Student: The target is a WYL domain-containing protein from Candidatus Nitrotoga fabula.

Target sequence: MSWAILRFTPERSRWVVAERWHPYQKTEIHPDGSFELKVPYADDRELIMDILKYGGDCQVLEPKELRKRVAEEFRRGLAHYR

Starting nanobody binder, numbered sequentially: QVQLQESGGGLVQPGGSLRLSCAASGLTASGYFLSWYRQAPGKERELVATTTSSGSNKQYADSVKGRFTISRDNAKNTVSLQMNSLKPEDTAVYYCNLVVQRSGLLYEYWGQGTQVTVSS

Predicted starting complex, target first:
């Protein structure tokens, strides 16, 4: 069981706070409206799909392995639009 | 204990203006969303406008852009909705909404609602 820390842009966060990613998730809302979500996961494939749903409005802060995996998905995706 | 108190509803003619206000008492968190929702009879409640604890990042439903303005007094934990160029379709009960976290958990609070009626 690993833990991920995700940050959402202020522009998208109001809608993200209504979603339940995991029963044990923890949240923090910042004064500017950006939103951090701490979520446990066992299999990163499902979590990556949920992250990619938000495109550029979701950033993985931890762990580094997940952050790298998501960065590669965006790189591969971008290659289709050049 | 968080409580939300709306005020400012009433009857106005089309083209008129109205200003709603919502005071949040008992709020100690530094980060939260304050929003206005509305619900017309027989319809689902819809988000009208939202802002943050700092008063930045204001967002509006397409149907009210350019006519409604959300504003926030950071010192008083209040949010207002200035409603200009009112139309009959704006008739609804307007609700103040707060989303806040405490100890990592999200809590959502609603006011009692204030009626806005736009009719000649």
């Amino acid at each position: 069981m690993s833990w991920a820390i995700l940050r959402f842009t202020p522009e998208r966060s109001r809608w993200v706070v209504a979603e339940r990613w995991h029963p044990y998730q923890k949240t923090e809302i910042h004064p500017d409206g950006s939103f951090e979500l701490k979520v446990p996961y066992a299999d990163d494939r499902e979590l990556i799909m949920d992250i990619l749903k938000y495109g550029g409005d979701c950033q993985v802060l931890e762990p580094k392995e997940l952050r790298k995996r998501v960065a590669e998905e965006f790189r591969r995706g971008l290659a289709h639009y050049r | 204990q968080v409580q939300l108190q709306e005020s400012g509803g009433g009857l106005v003619q089309p083209g008129g203006s109205l200003r709603l206000s919502c005071a949040a008492s008992g709020l100690t968190a530094s980060g939260y969303f304050l929003s206005w929702y509305r619900q017309a009879p027989g319809k689902e409640r819809e988000l009208v406008a939202t802002t943050t604890s700092s008063g930045s990042n204001k967002q509006y439903a397409d149907s009210v852009k350019g006519r409604f303005t959300i504003s926030r007094d950071n010192a008083k934990n209040t949010v207002s909705l200035q409603m200009n160029s009112l139309k009959p379709e704006d008739t609804a009960v307007y609700y103040c909404n707060l989303v806040v976290q405490r100890s990592g958990l999200l809590y959502e609070y609603w006011g009692q609602g204030t009626q806005v009626t736009v009719s000649s």

All structures and binding outcomes here are computed predictions, not measurements.

Does changing the binder's phenylalanine 33 to valine strengthen binding?

Tutor: No, predicted binding gets weaker. Phe33, in CDR1, packs against the target's Ser13, Arg14, Ile29 and Gly33. Valine, perhaps too short to fill that space, yields no reliable placement.

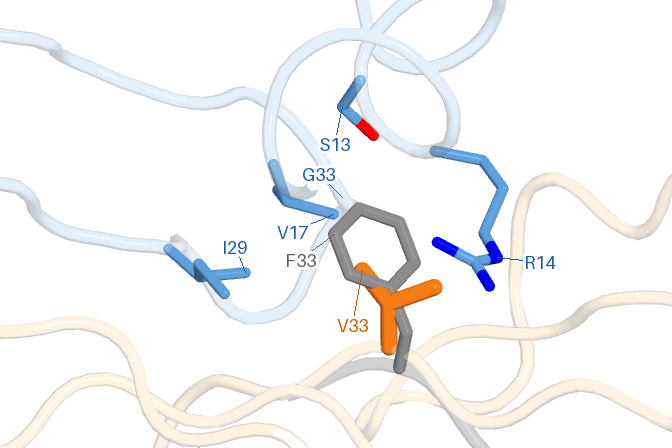
Phenylalanine 33 to valine near target Ser13, Arg14 and Ile29, with old side chains gray, new ones orange and target residues blue. Each close-up shows one of several predicted models, with close polar atoms joined by dashes; the text counts only contacts that most of the models share.

Student: Is leucine 106 to asparagine a gain or a loss?

Tutor: Seemingly a wash in the prediction. This CDR3 leucine rests against target Val17, Thr27, Ile29 and Phe35. Asparagine instead hydrogen-bonds to Thr27 and the Val17 backbone, which may offset the lost packing. Leucine stays.

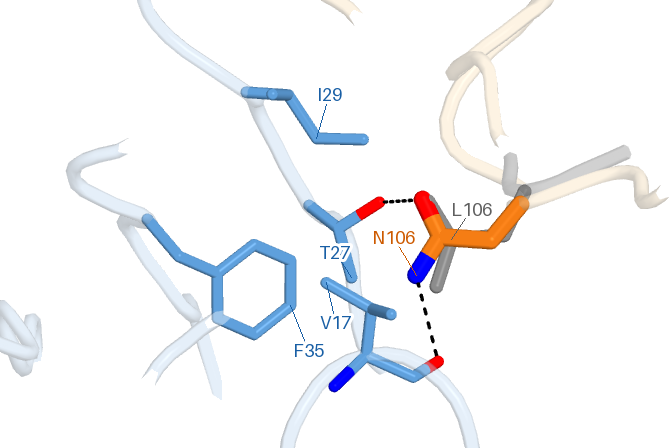
Leucine 106 to asparagine, with target Val17, Thr27, Ile29 and Phe35.

Student: Summarise the consequence of valine 99 to leucine.

Tutor: Essentially unaltered predicted binding. This CDR3 side chain swaps target Val17 for Arg14, while binder Leu106 loses Thr27, Ile29 and Phe35. The contacts don't explain why that costs so little. Valine stays.

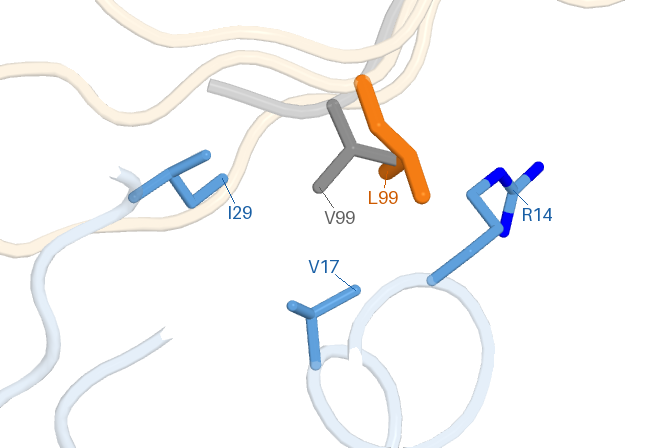
Valine 99 to leucine, with target Arg14, Val17 and Ile29.

Student: How does phenylalanine 33 to leucine, plus leucine 105 to glutamate, fare?

Tutor: It fares better computationally and becomes the running best. Leu33 keeps target Ile29 and reaches Val17, giving up Ser13, Arg14 and Gly33. In CDR3, Leu105 only grazes target Thr27, whereas negatively charged Glu105 forms salt bridges with Arg20 and Lys26. Binder Asn57 loses its hydrogen bond to the target's Pro10 backbone. Charge pairing plausibly helps, but neither edit is isolated.

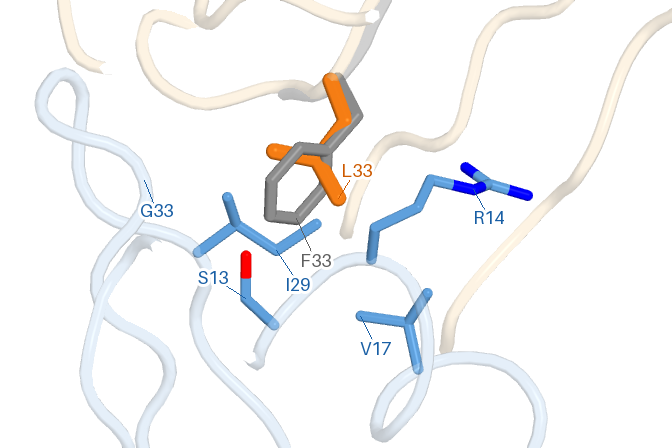
Phenylalanine 33 to leucine, with target Arg14, Val17 and Ile29.

Student: Glycine 31 to glutamine with asparagine 57 to histidine: good idea or bad?

Tutor: Predicted binding drops sharply. Gly31 in CDR1 skims target Ile29, His30 and Pro31, while Asn57 in CDR2 touches Pro10 and hydrogen-bonds to the Asp32 backbone. The variant has no dependable pose, and either edit could be responsible.

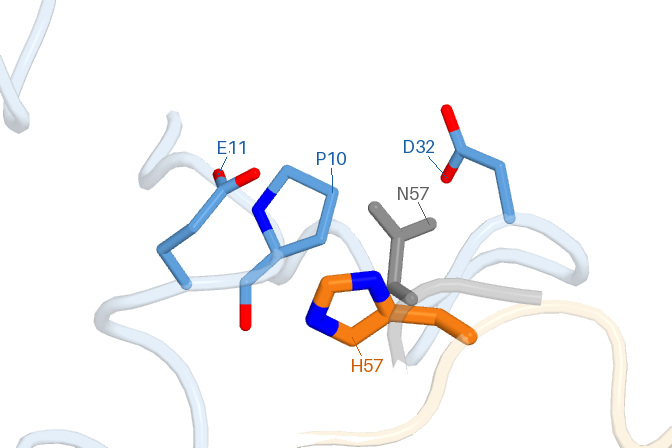
Asparagine 57 to histidine, with target Pro10, Glu11 and Asp32.

Student: Do those two edits plus threonine 52 to proline strengthen binding?

Tutor: No, modelled binding is far weaker than the running best's. Thr52 in CDR2 hydrogen-bonds to the target's Pro31 backbone and lies against Asp32 and Gly33. Proline cannot donate that bond, but the other edits already lose the pose without it.

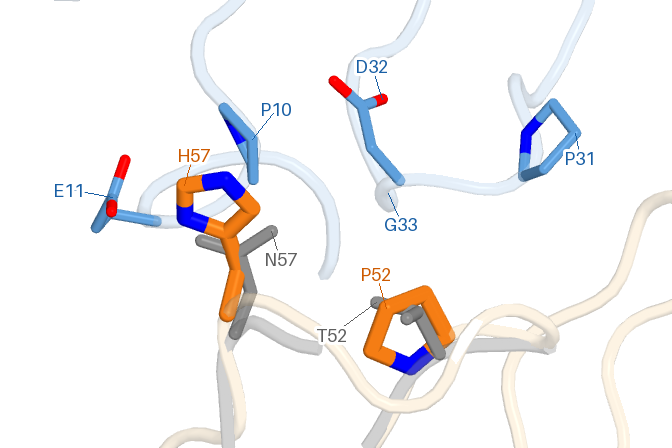
Threonine 52 to proline and asparagine 57 to histidine, with target Pro10, Pro31 and Asp32.

Student: Gain or loss for serine 30 to valine, valine 99 to tyrosine and leucine 106 to serine?

Tutor: Seemingly a large predicted loss, with no credible pose. Ser30 in CDR1 just brushes target Pro31, while Val99 and Leu106 both cover Val17. Tyrosine might crowd that patch and serine leave it bare, but the effects are inseparable.

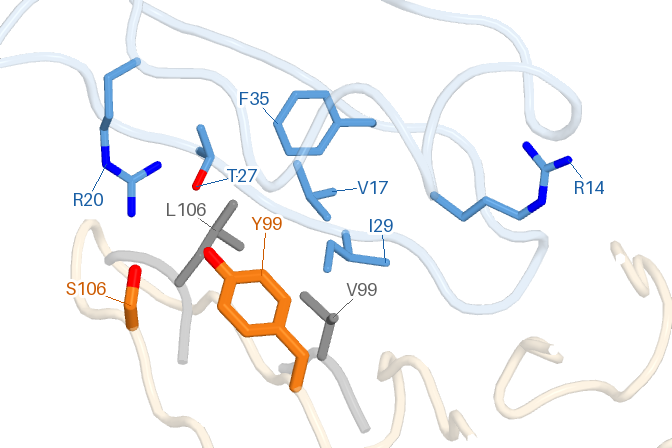
Valine 99 to tyrosine and leucine 106 to serine, with target Val17, Ile29 and Phe35.

Student: Summarise the effect of tyrosine 32 to phenylalanine.

Tutor: Predicted binding hardly changes. Either ring at this CDR1 position only grazes target Ile29, so the hydroxyl appears to contribute little. Tyrosine stays.

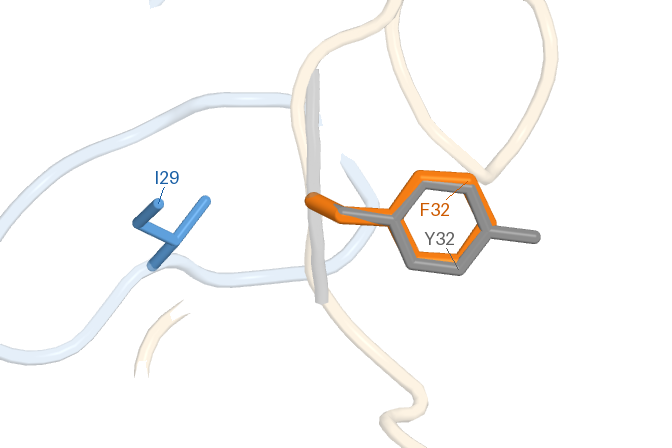
Tyrosine 32 to phenylalanine, with target Ile29.

Student: How does glycine 31 to glutamine fare alone?

Tutor: Far worse in the prediction, with no trustworthy placement. This edit therefore suffices for a loss like those of the earlier variants containing it. Beside target Ile29, His30 and Pro31, the loop may need glycine's small size or backbone freedom.

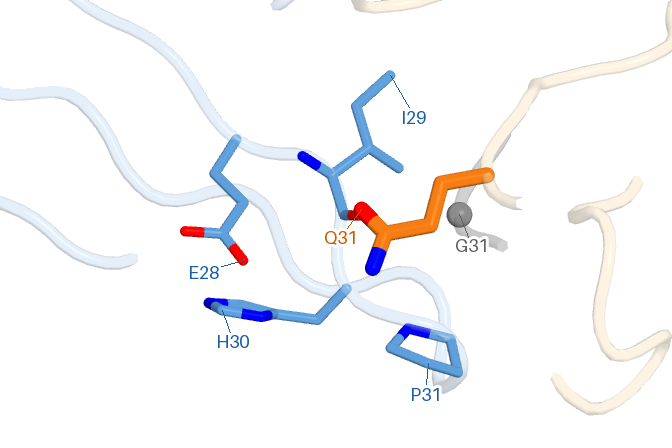
Glycine 31 to glutamine, with target Ile29, His30 and Pro31.

Student: Tyrosine 32 to glutamine, leucine 33 to phenylalanine and valine 100 to histidine: good or bad?

Tutor: Expected affinity falls steeply, and the pose becomes uncertain. Leu33 sits against target Val17 and Ile29, while Tyr32 and CDR3's Val100 scarcely reach Ile29. The starting design accommodates Phe33, so the polar replacements may disturb the loops, though that is unproven.

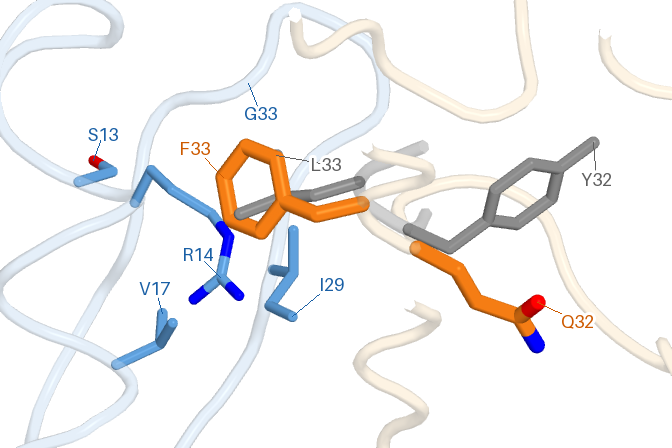
Leucine 33 to phenylalanine and tyrosine 32 to glutamine, with target Val17 and Ile29.

Student: Does glutamine 101 to serine strengthen binding?

Tutor: Yes, it strengthens predicted binding, giving a new running best. Gln101 in CDR3 lies along the target strand at Thr27, Glu28 and Ile29. Serine keeps Glu28 and hydrogen-bonds to the Ile29 backbone, and binder Leu33 gains contact with Arg14. A short polar side chain probably fits this strand more snugly.

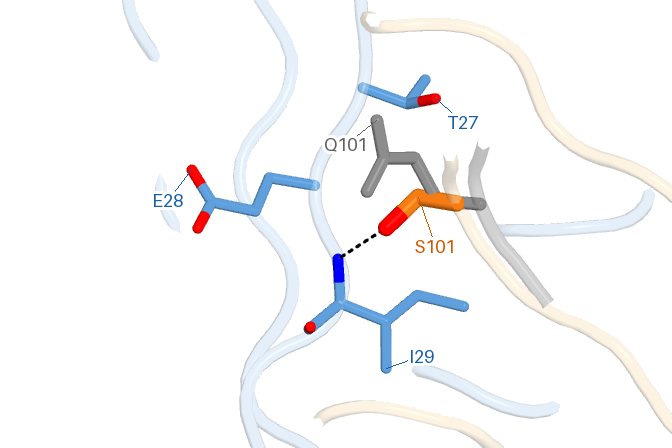
Glutamine 101 to serine, with target Thr27, Glu28 and Ile29.

Student: Is asparagine 57 to arginine a gain or a loss?

Tutor: Seemingly a loss, as modelled. Asn57 now touches target Pro10 and hydrogen-bonds to Glu11. Arginine keeps Pro10 and forms a salt bridge with Glu11, while binder Leu33 gains target Ser13, and binder Ser35 and Tyr37 gain contacts with Arg14. These additions don't explain the decline. Asparagine stays.

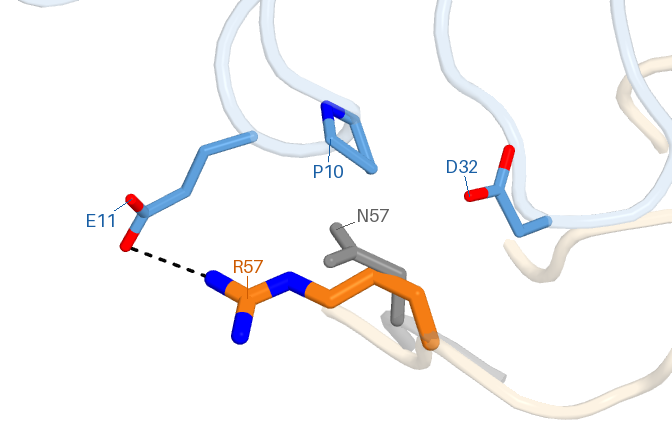
Asparagine 57 to arginine, with target Pro10, Glu11 and Asp32.

Student: Summarise the consequence of serine 35 to arginine with threonine 52 to leucine.

Tutor: Greatly reduced predicted binding, without a reliable pose. Ser35 in CDR1 sits at the edge of target Arg14, where another arginine could bring crowding and repulsion. Leucine also removes the hydroxyl with which Thr52 bonds to the target's Pro31 backbone. Neither is tried alone.

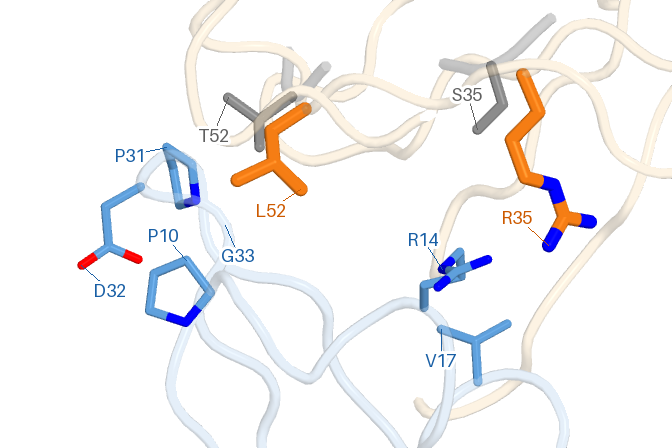
Threonine 52 to leucine and serine 35 to arginine, with target Arg14, Pro31 and Asp32.

Student: How does glycine 31 to glutamine fare with Ser101 in place?

Tutor: Far worse than the running best, by prediction. This time there is a pose: where glycine makes only glancing contact, glutamine packs against target Glu28 and Ile29, hydrogen-bonding to Glu28 and the Ile29 backbone. Those contacts don't explain the loss; strain in the loop might.

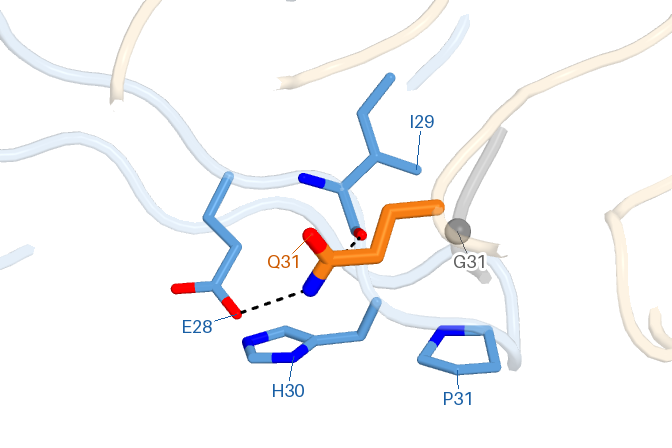
Glycine 31 to glutamine, with target Glu28, Ile29 and Pro31.

Student: Glutamine 59 to isoleucine with glycine 104 to glutamate: good or bad?

Tutor: Computed binding drops heavily, leaving no convincing pose. Gln59 in CDR2 hydrogen-bonds to the target's Glu11 backbone, which isoleucine's side chain cannot do. Gly104 in CDR3 bonds through its backbone to target Thr27, a close approach that glutamate might disrupt. Either could matter.

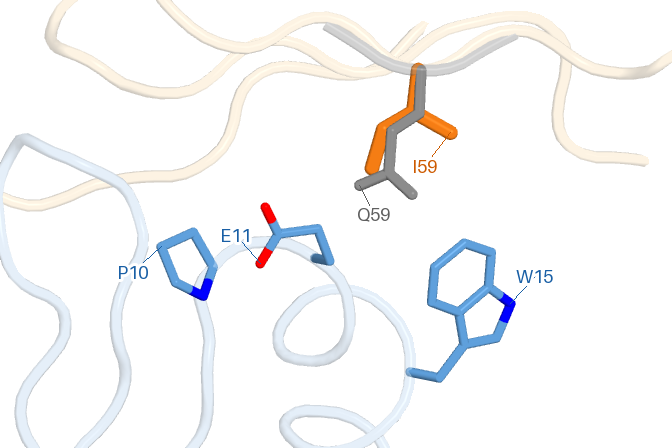
Glutamine 59 to isoleucine, laid onto the earlier design's pose, with target Pro10, Glu11 and Trp15.

Student: Does valine 99 to methionine strengthen binding?

Tutor: No, predicted binding weakens. Both side chains meet target Val17, and binder Ser35 gains a hydrogen bond to target Arg14, so the contacts leave the loss unexplained. Valine stays.

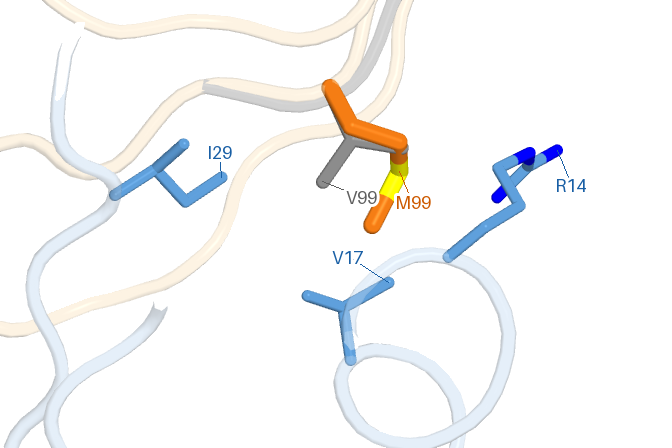
Valine 99 to methionine, with target Arg14, Val17 and Ile29.

Student: Gain or loss for serine 35 to threonine, threonine 52 to proline and serine 53 to glycine?

Tutor: Seemingly a predicted gain, and all three carry forward. Thr35 hydrogen-bonds to target Arg14, which serine hardly reaches. Pro52 gives up the bond to target Pro31 but still lies against Asp32 and Gly33. In CDR2, Gly53 replaces serine's bond to the Pro31 backbone with a backbone-to-backbone one. Binder Ser30, Leu33 and Val99 also gain packing against target Pro31, Ser13 and Ile29, respectively. Proline and glycine may shape a better-fitting turn, but the credit cannot be divided.

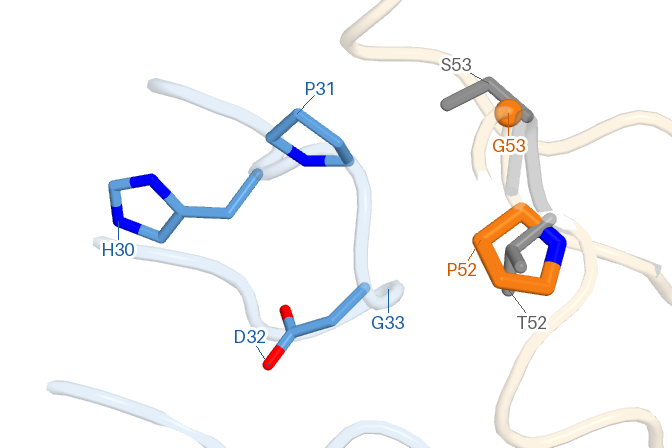
Threonine 52 to proline and serine 53 to glycine, with target Pro31, Asp32 and Gly33.

Student: Which design is best overall?

Tutor: That last variant, carrying Leu33, Thr35, Pro52, Gly53, Ser101 and Glu105. It is predicted to bind far better than the start, with moderate confidence in its interface.

Final sequence: QVQLQESGGGLVQPGGSLRLSCAASGLTASGYLLTWYRQAPGKERELVATTPGSGSNKQYADSVKGRFTISRDNAKNTVSLQMNSLKPEDTAVYYCNLVVSRSGELYEYWGQGTQVTVSS

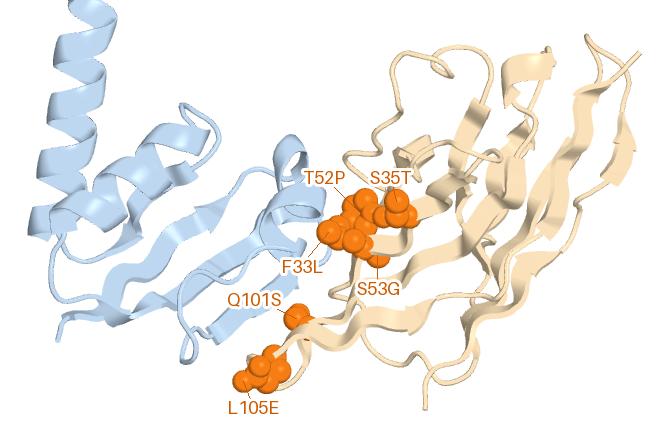
The final complex, target pale blue and binder pale orange, with side chains that differ from the start as orange spheres.

Student: What does this target want from a binder?

Tutor: The predictions favor moderately sized hydrophobic side chains, binder Leu33, Val99 and Leu106, over target Val17 and Ile29, though asparagine does about as well at 106. Target Arg14 takes polar partners: hydrogen bonds from binder Thr35, Tyr37 and Asn97, and a salt bridge from Glu108. Binder Glu105 complements target Lys26.

Small residues suit the target's exposed backbone: binder Ser101 at Ile29, Gly104 at Thr27, and Gly53 and Ser54, following Pro52, at Pro31. The amides of binder Asn57 and Gln59 supply further bonds to target backbone at Asp32, Pro10 and Glu11.

Above all, the predictions favor keeping binder Gly31 over glutamine. They also disfavor valine at 33, arginine at 57 and methionine at 99. Extra contacts alone do not guarantee better predicted binding.